Mutating a nanobody against a bacterial nuclease domain

The target is a bacterial Phage-Barnase-EndoU-ColicinE5/D-RelE like nuclease 3 domain-containing protein: MAGYYDEILGIVEYPNHVIKGYEGALIALGKAEKERFIAVVYKEINGDDGFIITAYFTSKVKLEREVILWQRQE

The starting nanobody, numbered sequentially along its chain: QVQLVESGGGPVEAGGSLRLSCAASGRTGNIAGMAWFRQAPGKEREFLSVLKLITDRTSIADSVKGRFTMSRDPAKITVYLQMNGLKPEDTAVYYCAANRRPALLLGTGESRYDDWGQGTQVTVSS

Co-folded model of the target and the binder:
């Protein structure tokens, strides 16, 4: 898990998607191997501050069922 | 691939007001936040304000809090800086910047911003 801390911070900085979470939370999704995501749940305090609540691997995100707030465009 | 164009600068008397605009064009779909900076002659570029486009959350630098406000046009990628109570020390080139990173912390450092406008001059006479 040690290497995942740097990856988690990188995902929050530049995810593939940001989707709406519960109770004002945001979820930054980074693509991982084997068609999974790393999901980083966070909250914003203001325009330049916030905090990470949790992070986990998941294969259960279906983007067509989510409220997509931002996504990376190539 | 993102172009930022500032407007609304110019000469103004002390105590006056100006509203700056910054319009983004090009490949704007990745823009996650927009900010205002300024640079006075002989000084380093100074952060003024940031607005996160996803959440409309803002931060403003203590040095201009209460006098400057940032807002956006809900229909297009355009942000504004309303500057009230202008002082001669506000004389500077004002820059619009954008980032393509919905970062947890956008930060006040200019290295966090990917795209920059050419700036608009504000000159406040005493």
């Amino acid at each position: 898990m040690a290497g995942y801390y740097d990856e988690i911070l990188g995902i929050v900085e530049y995810p593939n998607h940001v989707i709406k979470g519960y109770e004002g939370a945001l979820i930054a999704l980074g693509k991982a191997e084997k068609e999974r995501f790393i999901a980083v749940v966070y909250k914003e305090i203001n325009g330049d501050d916030g905090f990470i609540i949790t992070a986990y691997f998941t294969s259960k995100v279906k983007l067509e069922r989510e409220v997509i707030l931002w996504q990376r465009q190539e | 691939q993102v172009q930022l164009v500032e407007s609304g600068g110019g000469p103004v008397e002390a105590g006056g007001s100006l509203r700056l605009s910054c319009a983004a064009s090009g490949r704007t779909g990745n823009i996650a936040g927009m900010a205002w900076f300024r640079q006075a002659p002989g000084k380093e570029r100074e952060f003024l304000s940031v607005l996160k486009l996803i959440t409309d959350r803002t931060s403003i630098a203590d040095s201009v809090k209460g006098r400057f406000t940032m807002s956006r046009d809900p229909a297009k990628i355009t942000v504004y800086l309303q500057m009230n109570g202008l002082k001669p020390e506000d004389t500077a080139v004002y820059y619009c910047a954008a980032n393509r990173r919905p970062a947890l912390l956008l930060g006040t450092g200019e290295s966090r911003y990917d795209d920059w406008g050419q700036g608009t001059q504000v000159t406040v006479s005493s």

All structures and binding outcomes here come from computation, not experiment.

1. Mutating asparagine 99 to serine and glycine 107 to serine in CDR3 gives weaker predicted binding than the starting design. Position 99 has no steady target contact either way. Ser107 rests against the target's Asp48, which glycine only grazed, so the contacts do not explain the loss.

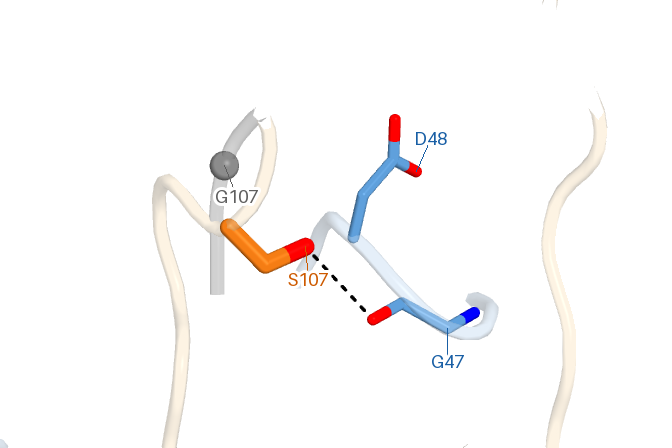
Glycine 107 to serine near target Gly47 and Asp48, with the old side chain gray, the new one orange and target residues blue. Throughout, dashed lines are the polar contacts of just the one model drawn; some don't hold up in repeat predictions, and the text doesn't count them.

2. This variant combines glycine 29 to leucine, arginine 57 to tryptophan, arginine 100 to tyrosine and proline 102 to tyrosine, and it scores below the working design. Tyr102 adds hydrogen bonds to target Tyr42 and Glu44, but Trp57 cannot keep arginine's salt bridge to Glu44. The binder's Thr55 and Thr58 also lose hydrogen bonds, so the damage in CDR2 may outweigh the gains.

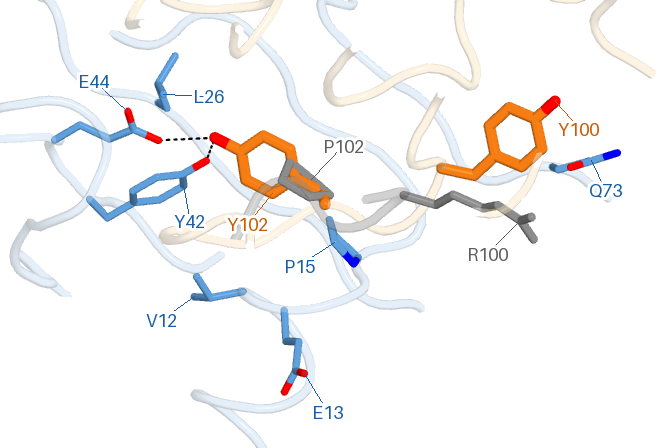
Proline 102 to tyrosine and arginine 100 to tyrosine, with target Glu13, Pro15, Tyr42 and Glu44.

3. With threonine 55 to arginine, arginine 57 to histidine, proline 102 to aspartate and arginine 112 to asparagine, predicted affinity is far lower. The variant cannot be placed reliably on the target. The mutations remove the side chains that bridged to target Glu44 and Glu13 and put a charge where Pro102 met a nonpolar patch, any of which could contribute.

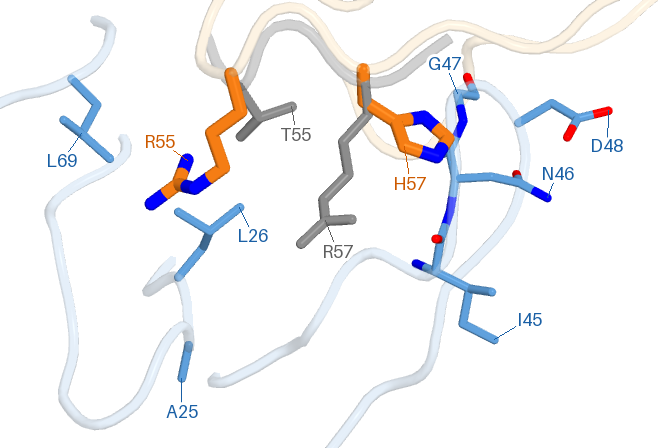
Threonine 55 to arginine and arginine 57 to histidine, laid onto the working design's pose near target Leu26, Asn46 and Asp48.

4. Changing threonine 58 to asparagine leaves predicted binding about the same, and threonine stays. Both residues hydrogen bond to target Gly47 backbone to backbone, which probably explains why the side chain matters little.

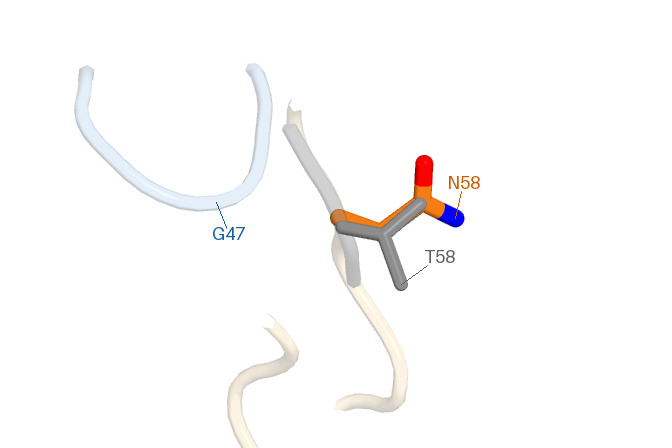
Threonine 58 to asparagine beside target Gly47.

5. The combination of lysine 52 to leucine, alanine 103 to phenylalanine, leucine 104 to proline and leucine 106 to serine is computed to be favorable and becomes the working design. Phe103 takes over most of Leu104's site, against target Val12, Tyr42, Gly50 and Phe51, a largely nonpolar surface suited to an aromatic ring. Pro104 lies against target Glu44, Asp48 and Asp49, while the binder's Gly107 gains a backbone hydrogen bond to Asp48. Leu52 gives up lysine's salt bridge but still touches target Glu44 and Gly47. The reseated CDR3 may drive the gain, though no mutation is isolated here.

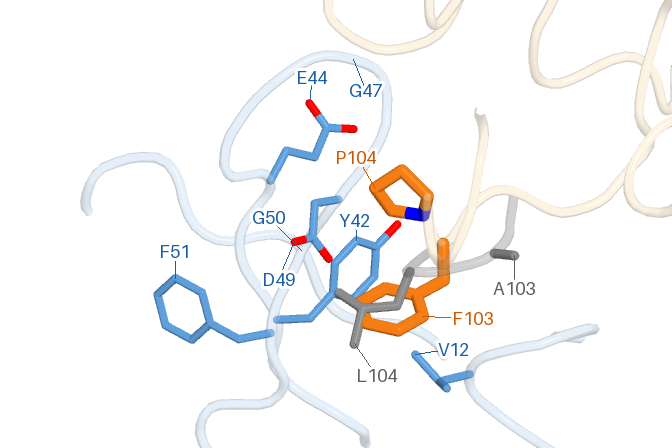
Leucine 104 to proline and alanine 103 to phenylalanine, with target Val12, Tyr42, Asp49 and Phe51.

6. Predicted affinity is lower after arginine 27 to lysine, valine 50 to threonine and arginine 57 to proline. Lys27 drops a hydrogen bond to the backbone of target Glu74, Thr50 loses touch with Asp48, and Pro57 forfeits the Glu44 salt bridge. Backbone bonds from the binder's Pro104 and Gly107 also disappear, suggesting that the disturbance reaches CDR3.

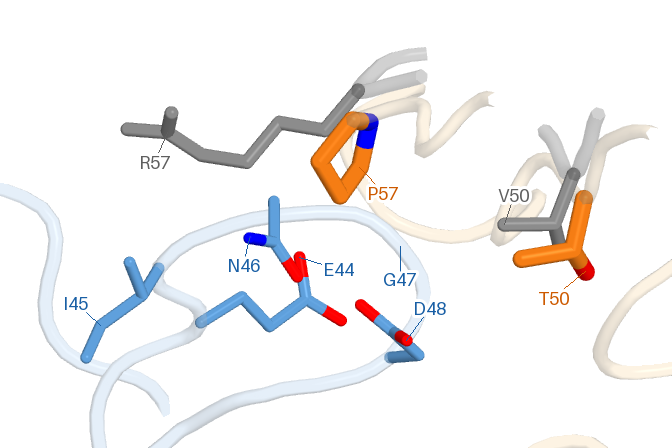
Arginine 57 to proline and valine 50 to threonine, with target Glu44, Asn46, Gly47 and Asp48.

7. A variant with arginine 27 to lysine, valine 50 to serine and leucine 52 to phenylalanine scores below the working design. Phe52 reaches target Leu26, but the small Ser50 hardly meets Gly47 and Asp48, where valine sat snugly. The binder's Ser59 loses hydrogen bonds to target Asn46 and Gly47, so a looser hold on this turn is a plausible cause.

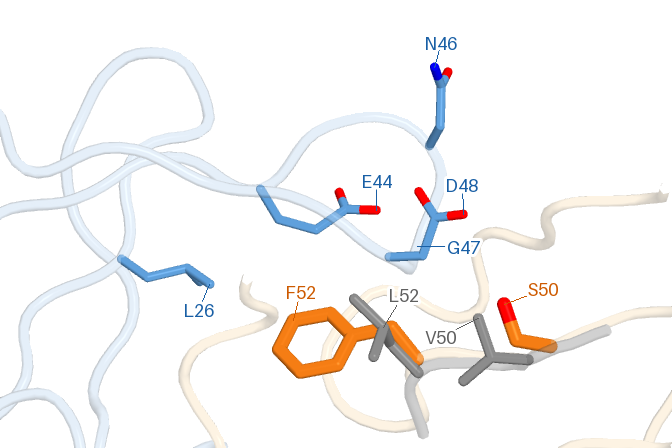
Leucine 52 to phenylalanine and valine 50 to serine, with target Leu26, Glu44, Gly47 and Asp48.

8. Mutating leucine 105 to phenylalanine makes predicted binding stronger, and the mutation is kept. Either residue only brushes target Glu13, Asp48 and Asp49. The one new contact is elsewhere, between the binder's Thr55 and target Leu26, so the reason for the gain is unclear.

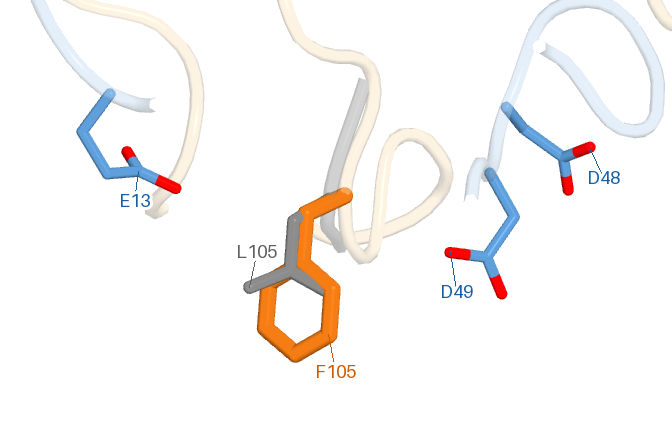
Leucine 105 to phenylalanine near target Glu13, Asp48 and Asp49.

9. Changing proline 104 to leucine is computed to be strongly unfavorable. Proline lay against target Glu44 and Asp49, with a backbone bond to Gly50, whereas leucine makes only glancing contact. The binder's Phe103 also loses target Phe51. Leucine fitted well in the starting design, but phenylalanine now occupies that site, and proline's rigid ring may be what holds the rearranged loop.

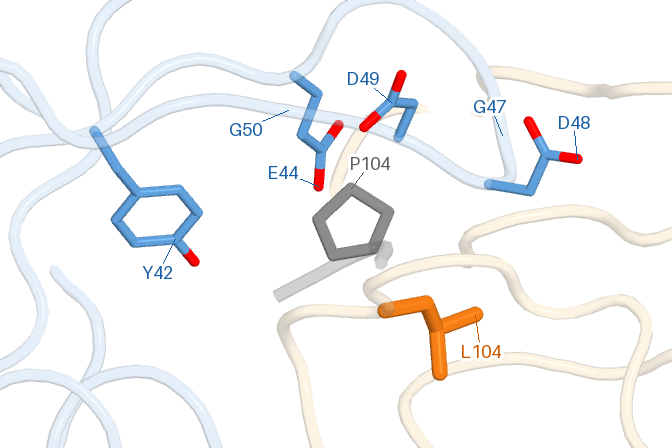
Proline 104 to leucine, with target Tyr42, Glu44, Asp49 and Gly50.

10. With valine 50 to leucine, predicted affinity is lower. Leu50 keeps contact with target Asp48 but loses Gly47, and the binder's Ser59 no longer bonds to the backbone of either. The longer side chain probably fits this turn less well than compact valine.

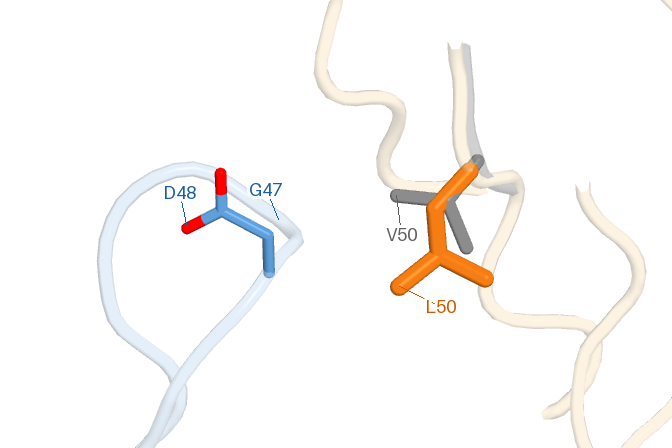
Valine 50 to leucine beside target Gly47 and Asp48.

11. Together, proline 102 to valine and serine 106 to glycine score above the working design, and both are carried forward. Val102 keeps proline's contacts with target Pro15, Val18 and Trp70 and adds a backbone hydrogen bond to Glu13, perhaps because valine has the amide hydrogen that proline lacks. Gly106 bonds backbone to backbone with target Asp48, as Phe103 now does with Val12. This main-chain pairing seems to outweigh a bond lost between the binder's Asn30 and target Trp70.

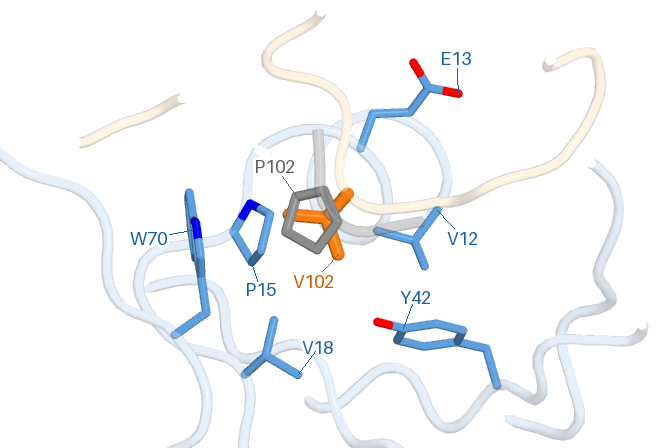
Proline 102 to valine, with target Glu13, Pro15, Val18 and Trp70.

12. Predicted binding is stronger with asparagine 99 to lysine, glycine 107 to alanine and threonine 108 to serine, making this the working design. Lys99 has no steady target contact. Ala107 trades glycine's backbone bond to target Asp48 for packing against it, and Ser108 touches Asp48 as threonine did. The binder's Phe103 gains a hydrogen bond to target Glu13 and Pro104 reaches Tyr42, while Arg101 loses its salt bridge to Glu13. These mixed changes single out no cause.

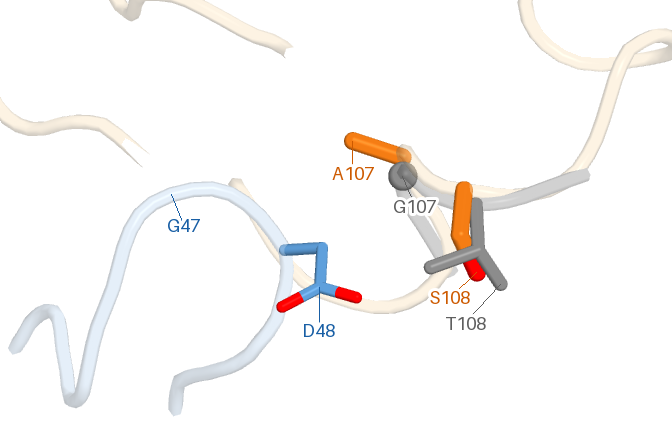
Glycine 107 to alanine and threonine 108 to serine, with target Gly47 and Asp48.

13. The mutation of proline 104 to lysine gives far lower predicted affinity. Despite the acidic surroundings, lysine abandons target Tyr42, Glu44 and Asp49 and only skims Glu13. The binder shifts: its Lys99 finds a salt bridge to target Asp48, but Leu52 and Arg57 lose their packing against Glu44. Again, proline appears to set the loop's shape.

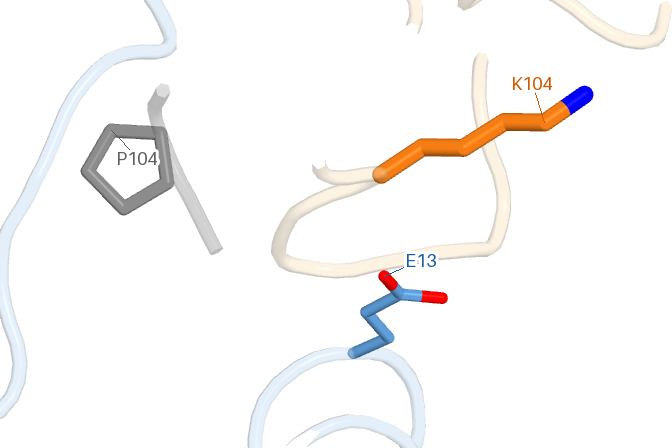
Proline 104 to lysine near target Glu13, with the old binder laid onto the new pose.

14. Returning leucine 52 to lysine scores far below the working design. Lys52 touches target Gly47 but leaves Glu44, without recovering the salt bridge it made in the starting design. The binder's Ser108 also loses target Asp48. In this remodelled interface, lysine may pay the cost of burying a charge with no partner.

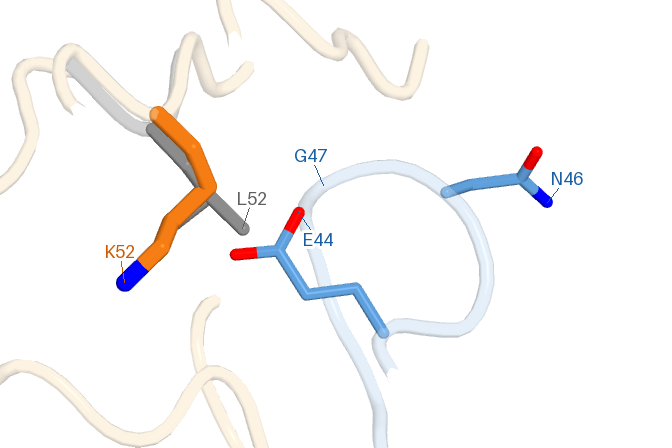
Leucine 52 to lysine, with target Glu44, Asn46 and Gly47.

15. Combining arginine 27 to glycine, isoleucine 54 to leucine, glycine 106 to histidine and alanine 107 to lysine makes predicted binding much weaker. No reliable bound arrangement emerges. Ile54 had nestled against target Val18, Leu69 and Trp70, and Gly106 and Ala107 sat close to Asp48. Crowding there is plausible, but the effects cannot be separated.

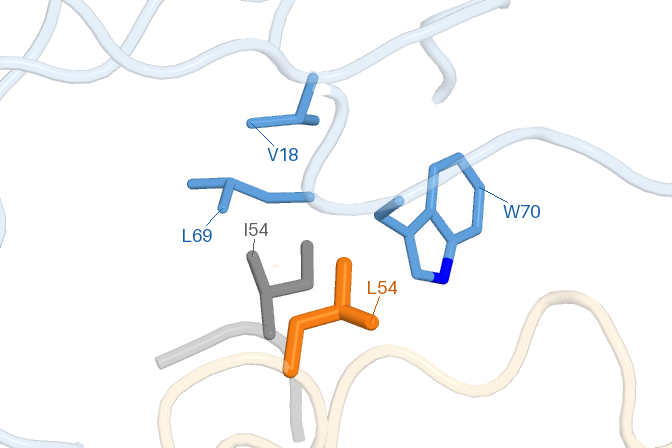
Isoleucine 54 to leucine, laid onto the working design's pose with target Val18, Leu69 and Trp70.

16. On its own, alanine 107 to arginine is computed to be unfavorable. Arginine forms no salt bridge with target Asp48 and loses alanine's close packing there, as does the neighboring Ser108. The binder's Arg101 regains its bridge to target Glu13, but Pro104 leaves Tyr42. The long side chain probably displaces the loop.

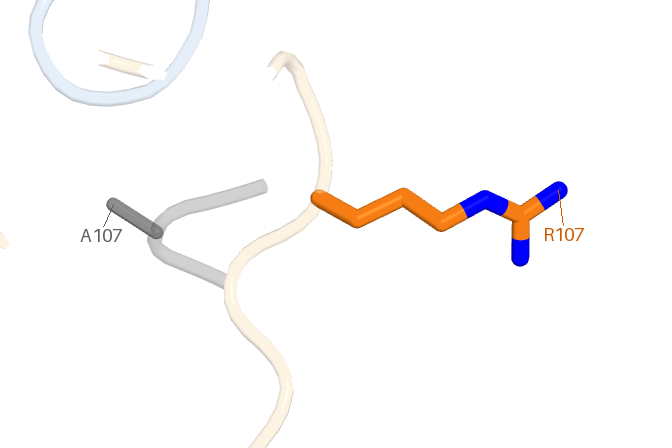
Alanine 107 to arginine, with the old binder laid onto the new pose and no target residue close enough to draw.

17. After leucine 52 to glutamine, predicted affinity is essentially unchanged, and leucine is retained. Gln52 preserves the contacts with target Glu44 and Gly47 and adds a hydrogen bond to the Gly47 backbone. The position seems to accept a neutral side chain of about this size, polar or not.

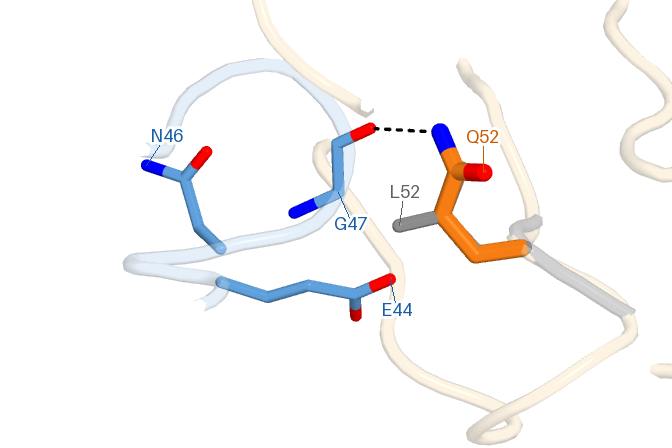
Leucine 52 to glutamine, with target Glu44, Asn46 and Gly47.

The best design is variant 12, which also carries the mutations of variants 5, 8 and 11. Its modelled interface is confident, and its predicted binding is far stronger than at the start: QVQLVESGGGPVEAGGSLRLSCAASGRTGNIAGMAWFRQAPGKEREFLSVLLLITDRTSIADSVKGRFTMSRDPAKITVYLQMNGLKPEDTAVYYCAAKRRVFPFGASGESRYDDWGQGTQVTVSS

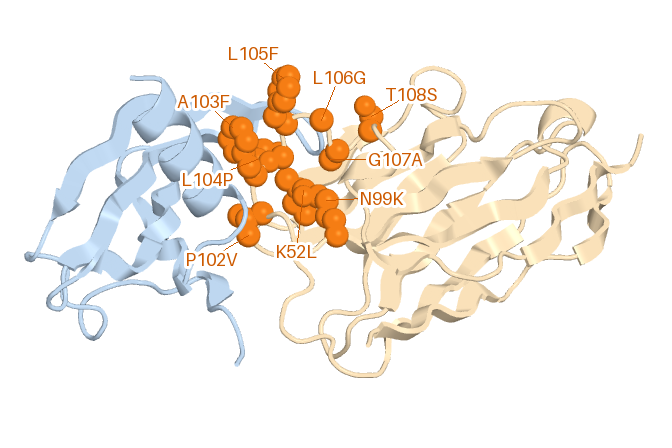
The final complex, with the target pale blue, the binder pale orange and side chains that differ from the start as orange spheres.

Against this target, the predictions favor a CDR3 that sets Phe103 against target Val12, Tyr42, Phe51 and Ile52, with a rigid proline at 104. Before these, valine at 102 covers target Pro15 and Trp70 while leaving its backbone free to pair with Glu13. After them, phenylalanine is preferred to leucine at 105, and small residues at 106 to 108 lie close to target Asp48.

In CDR2, the favored design has compact valine at 50 and neutral leucine or glutamine at 52, both against target Gly47. It also retains Ile54 on the nonpolar patch around target Trp70, Thr55 and Arg57 on Glu44, and Ser59 bonded to the Asn46 to Asp48 turn, while CDR3's Arg112 pairs with target Glu13. None of these five was tested alone.

Once Phe103 is in place, the predictions argue against replacing Pro104, lengthening Val50, or putting lysine at 52 or arginine at 107. Although the site is acidic, they favor close fit and backbone hydrogen bonds over extra positive charge at these positions.